# Designing a minibinder against a DUF3467 protein

The target is a DUF3467 domain-containing protein from Cytophagales, and the sequence used may be just one domain of it. The site combines a loop rich in glycine and phenylalanine, some neighbouring strand and loop residues, and one face of a helix near the C-terminus.

Target sequence: MKVIFKPEGGFGFFPGLNKPLELSCDNLPEPEAHHLQELLNDACFFDLPSQSPESSRGADQKHYTIQVEDNGQAHSVAFSDTDANAALQNLVSYLSKKQQESRSGL

The starting minibinder, 90 residues long: MTLKEIEEFLKGFGYEIRRELFAVVLRIRNVKDPYKTLFEIVDALAKKFKAYLKKMKYEDEEYIFTFSNGMQVIAAIFDPKSKNVFIEVN

Predicted starting complex, target first:
Amino acid sequence: MKVIFKPEGGFGFFPGLNKPLELSCDNLPEPEAHHLQELLNDACFFDLPSQSPESSRGADQKHYTIQVEDNGQAHSVAFSDTDANAALQNLVSYLSKKQQESRSGL
Amino acid sequence: MTLKEIEEFLKGFGYEIRRELFAVVLRIRNVKDPYKTLFEIVDALAKKFKAYLKKMKYEDEEYIFTFSNGMQVIAAIFDPKSKNVFIEVN
């Protein structure tokens, strides 16, 4: 299972921060891979529409794209930070944390 | 420390500021010396939250300052072209 996370937009432009994060579950410790699967299940990710119909693209609005590739199937969901439900916010929080860890090296 | 606490603290500096879901973002584009302003913000943030600078690097045309108080890691990312500052907590 491969997850691609791409934050975009927001209140400021940051070329380095907009680089996609790619995670392969084969490269994660087993507890972290299990947690990522739980977050996807809790969000009902594969049942979500590919783009929220209420999504707004204001000049300063933060936007996220999450793509999951699993067993030759792929699903991609795009949404703004104002449209994310609690389960989706938890998924984004985990992915954002992984991206931050990559940036800081700590 | 929370993003809400960071936003509330930095609001007193008078720059354009917004709390996003996972960050606080400032625009410091209308100042005489953006680097001096950046270091003042970074120093004030470190002192307020009792965090110590652990790493400073320049990567992808951005300056990255990483602080820790032993329990949390804070990063402040500065883009010198736009004069934007992105602050995140882990």

All structures and binding outcomes described here came from a prediction model, and none was measured.

In the starting model, binder E16, R18, E20, V25 and R27 gathered around target F11, while binder V25, E62, D79, N84 and F86 met target F14. The binder loop carrying L21 and F22 reached the target helix near Q89, and binder K57 and E88 met it farther along at R103. A script chose the substitutions and applied each set to the best design so far, called the reference.

Trial 1. With T66I and F86R, predicted binding deteriorated sharply relative to the starting design. Binder T66 had rested against target L106, and F86 against target F14 and L17. Arginine brought a charge to that nonpolar patch, but the variant could not be placed reliably, and the effects of the two substitutions could not be separated.

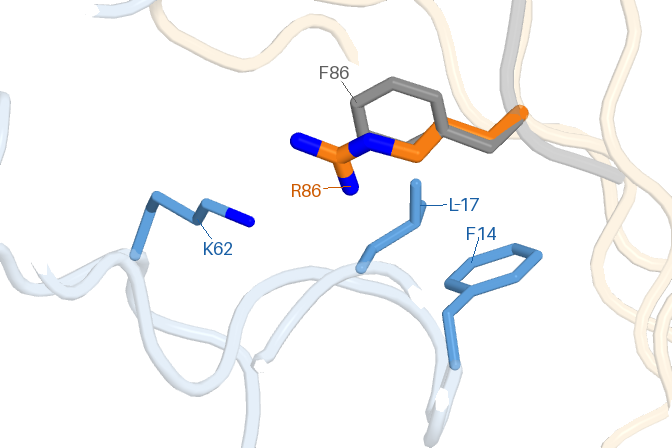
F86R laid onto the reference pose near target F14, L17 and K62, with the old side chain gray, the new one orange and target residues blue. Only one of the repeated predictions is pictured each time, with dashes for its possible hydrogen bonds; the description keeps to bonds found in a majority of the models.

Trial 2. Introduced into the reference, F86R and V89I produced a large predicted loss in binding. Binder V89 had only grazed target Q100, and again no dependable pose emerged. Since this trial and the first shared F86R, losing the ring beside target F14 was a plausible cost in this sequence background.

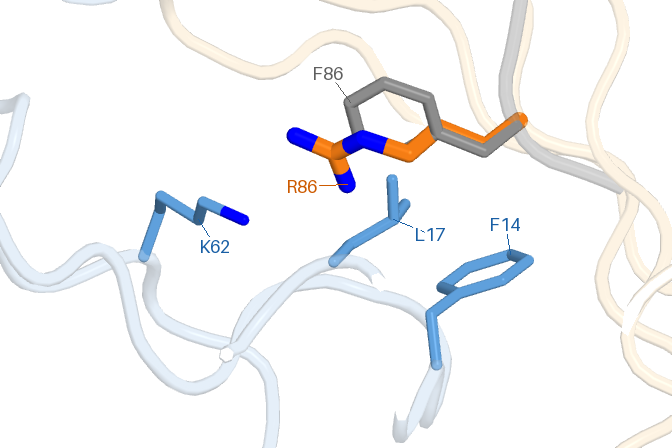
F86R overlaid on the reference pose, beside target F14, L17 and K62.

Trial 3. Once R18K and L21D were made, binding was expected to be poorer. Binder R18 had lain against target F11, and L21 against target D81 and Q89. Lysine kept the charge but lacked arginine's flat end group, while aspartate may have been repelled by target D81. The pose was too uncertain to check either idea.

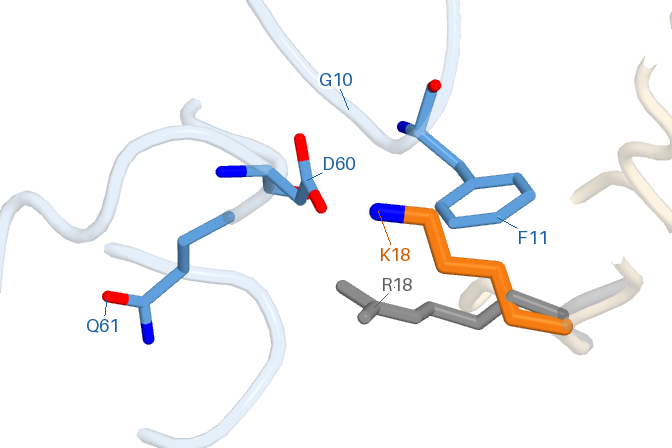
R18K overlaid on the reference pose, with target G10, F11, D60 and Q61.

Trial 4. Under E16L and R18Y, modelled binding was far worse. Both original residues touched target F11 from the binder's first strand. Leucine and tyrosine often suit an aromatic neighbour, yet no convincing complex formed, so the shape or charge of the original pair may have mattered more than added hydrophobic surface.

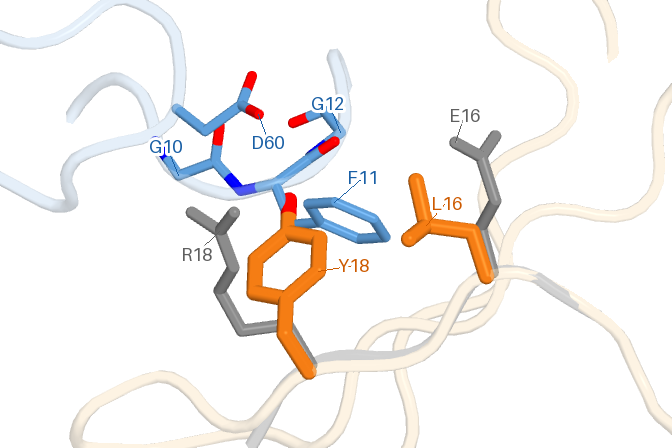
R18Y and E16L overlaid on the reference pose, with target G10, F11, G12 and D60.

Trial 5. The prediction for V25T and N84E placed them below the reference. Binder V25, on the second strand, had touched both target F11 and F14, and N84 had met target G12 and F14. A hydroxyl and a carboxylate may have been poor company for those rings, though the new contacts were unresolved.

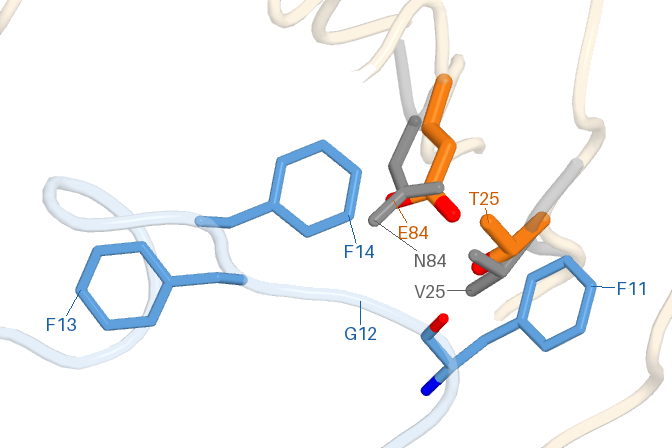
N84E and V25T beside target F11, G12, F13 and F14.

Trial 6. With R18V, D79V and F86V, predicted binding declined. Binder R18 had contacted target F11, while D79 and F86 both met target F14. Valine suits strands, but it may have been too short to replace arginine or phenylalanine. No trustworthy pose was available to confirm this.

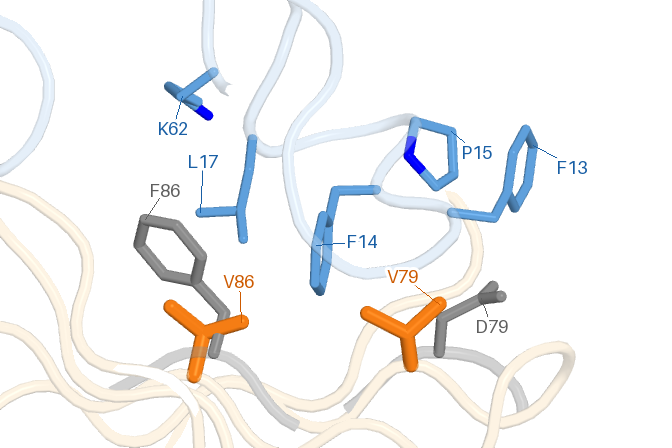
F86V and D79V with target F13, F14, P15, L17 and K62.

Trial 7. Introducing A75R and F86V produced a loss in computed binding and left the pose uncertain. Binder A75, on the fifth strand, had made no consistent target contact. As in trial 6, shrinking F86 may have removed packing against target F14 and L17, although the bulky new arginine could also have contributed.

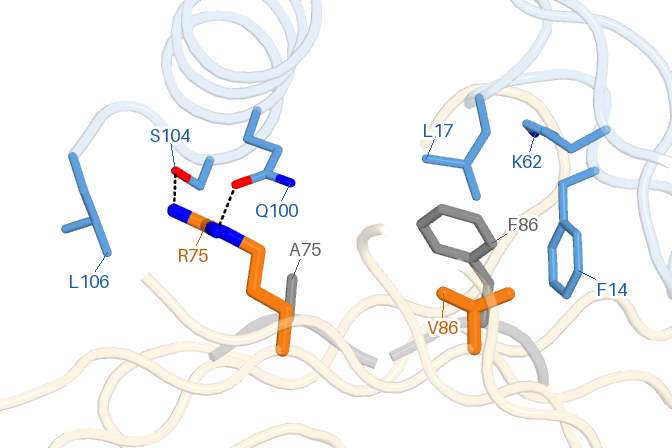
F86V and A75R with target F14, L17, K62, Q100, S104 and L106.

Trial 8. When V25F and E62D were made, the model suggested poorer binding. Binder E62 had touched target F14 and P15 and hydrogen-bonded to the G16 backbone. Aspartate shortened that reach, while a ring at binder position 25 may have crowded target F11 and F14. The variant had no reliable placement, and the starting design remained the reference.

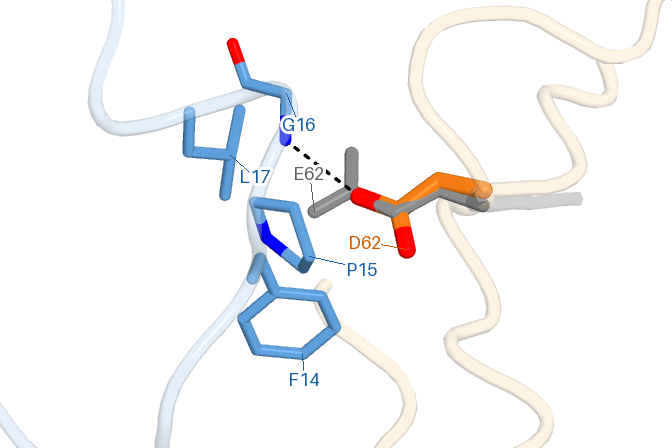
E62D beside target F14, P15, G16 and L17.

Trial 9. Under E62D and A76Y, predicted binding was better. Binder A76 had made no lasting contact, whereas Y76 lay against target F13, F14 and P15, a natural setting for an aromatic ring. Binder D62 kept target F14 and the G16 hydrogen bond, and its neighbour E61 took over the contact with P15. Binder D79, S82 and N84 each lost a contact with the target loop. The tyrosine offered an appealing explanation, but it was not tested alone. Both substitutions were carried forward.

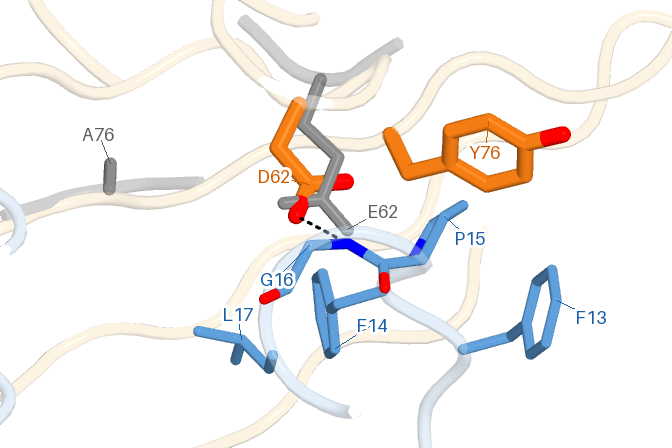
E62D and A76Y with target F13, F14, P15, G16 and L17.

Trial 10. Modelling R18A, E61I and D62E placed the variant far below the new reference, with no credible pose. Alanine removed a side chain that had touched target F11 and hydrogen-bonded to the backbone of target D60. That may have been costly, but binder positions 61 and 62, facing target F14 to G16, had changed too.

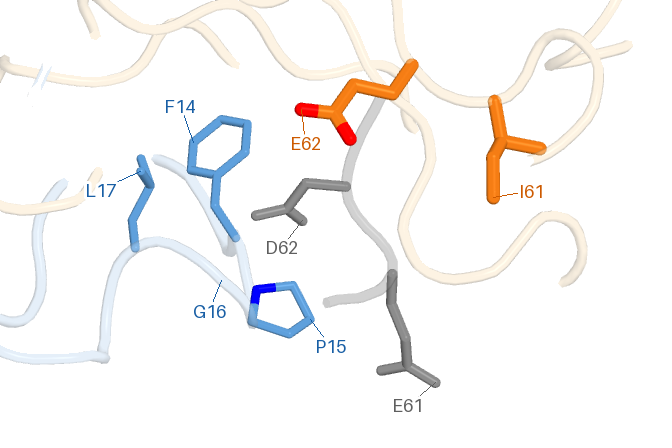
D62E and E61I overlaid on the reference pose, with target F14, P15, G16 and L17.

Trial 11. With K57I, T66I and F86R, computed binding fell steeply. Binder K57 had hydrogen-bonded to the backbone of target R103, which an isoleucine side chain cannot do. Binder T66 had only brushed target S104, while F86 had covered target G12, F13 and F14. Both ends of the site may have suffered, though the variant's contacts could not be determined.

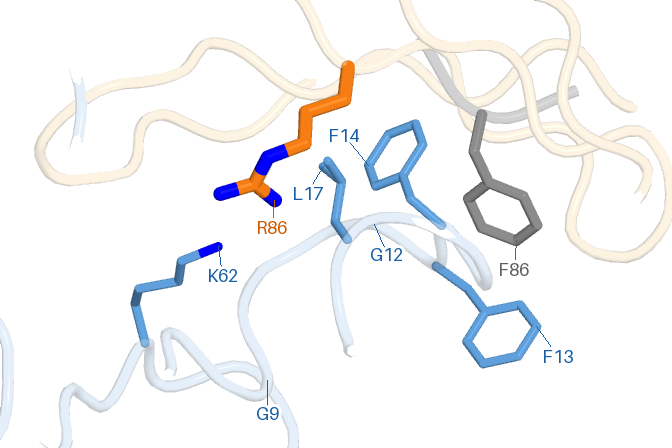
F86R overlaid on the reference pose, with target G9, G12, F13, F14, L17 and K62.

Trial 12. Added to the reference, P80G and V89I produced little net change in predicted binding and were not kept. Neither binder loop position held a steady target contact before or after. This tolerance of V89I hinted that F86R had been the larger liability in trial 2.

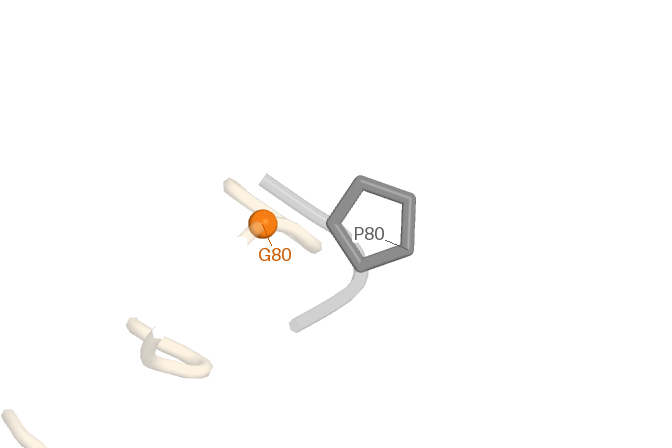
P80G, with no target residue close enough to be drawn.

Trial 13. Once K55R, T66I and K83F were made, binding was expected to be better. Binder K55 and T66 had only skimmed target S104. Now the longer R55 hydrogen-bonded to its backbone, I66 packed against it, and binder Q72 gained a hydrogen bond to it as well. Binder F83 made no steady contact. A closer fit at the end of the target helix may have outweighed losses elsewhere, including binder F22's contact with target Y64. All three substitutions entered the reference.

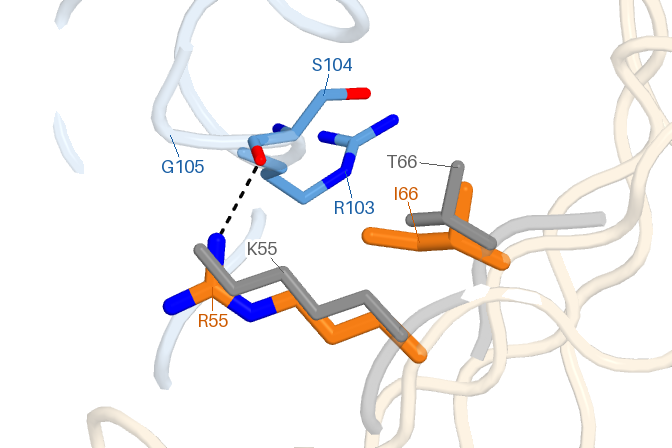
K55R and T66I beside target R103, S104 and G105.

Trial 14. Under F22L and F86R, modelled binding was better, and both were kept. Binder L22 retained target V92 and S93, gave up Q89, and reached Y64 and S96, suggesting that leucine fitted this surface well. Binder R86 still touched target F14, but lost L17 and sat near the like charge of target K62. Those contacts did not explain why F86R appeared in a gain after accompanying large losses. F22L or the earlier substitutions may have offset its cost.

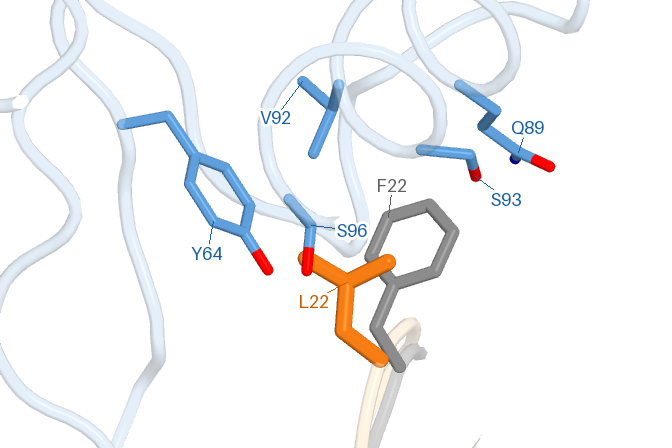
F22L with target Y64, Q89, V92, S93 and S96.

Trial 15. The prediction for R27G, D62E and I66M put them far below the reference. Binder R27 had packed against target F11, hydrogen-bonded to its backbone and formed a salt bridge with target D60. Glycine kept only a glancing contact with F11. Binder E62 and M66 preserved their predecessors' contacts, so the missing arginine seemed the likeliest cause, although binder Y76 also lost target F14.

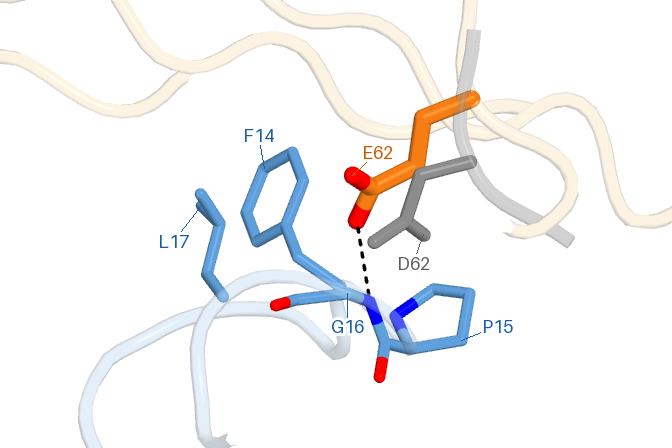
D62E beside target F14, P15, G16 and L17.

Trial 16. With E61R, Q72I and A75E, predicted binding deteriorated, and the reference stayed as it was. Binder Q72 had hydrogen-bonded to target R103, S104 and the Q100 backbone, whereas I72 merely leaned on Q100. Binder R61 still touched target P15, and position 75 remained at the fringe of target F14. The lost hydrogen bonds were a plausible cause, though the altered charges may also have mattered.

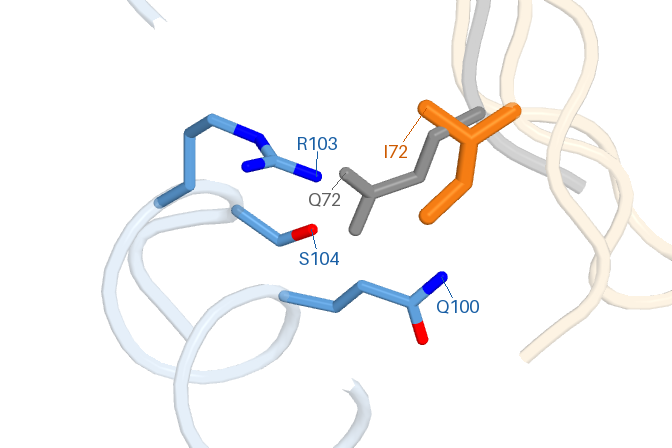
Q72I with target Q100, R103 and S104.

The best design overall came from trial 14. It carried F22L, K55R, E62D, T66I, A76Y, K83F and F86R, had a confidently modelled interface, and was predicted to bind far better than the start.

Final sequence: MTLKEIEEFLKGFGYEIRRELLAVVLRIRNVKDPYKTLFEIVDALAKKFKAYLKRMKYEDEDYIFIFSNGMQVIAYIFDPKSFNVRIEVN

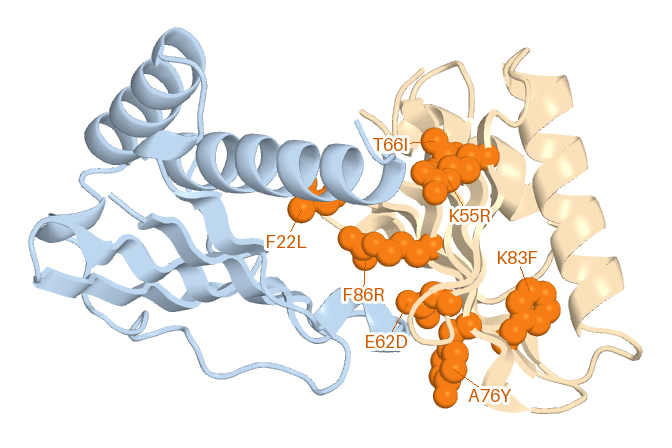
The final complex, with the target pale blue, the binder pale orange and side chains that differ from the start shown as orange spheres.

Every trial combined substitutions, so the preferences of single positions are inferences. Around target F11, the predictions favor keeping binder E16, R18, E20 and R27, whose long side chains provide both packing and polar groups, alongside the small, nonpolar V25. Across target F13 to G16, they favor an aromatic Y76 paired with a short, hydrogen-bonding D62. Along the target helix, they favor leucines at binder positions 21 and 22 near one end. Near the other, they favor the polar reach of binder R55, K57, Q72 and E88, with I66 for packing.

The predictions argue against trimming binder R18 or R27, making position 25 bulky or polar, placing an acid beside target D81, or replacing the hydrogen-bonding side chains at binder positions 57 and 72 with nonpolar ones. Binder position 86 calls for care: valine appeared only in poorer variants, and arginine was favored only together with L22 in an already improved design.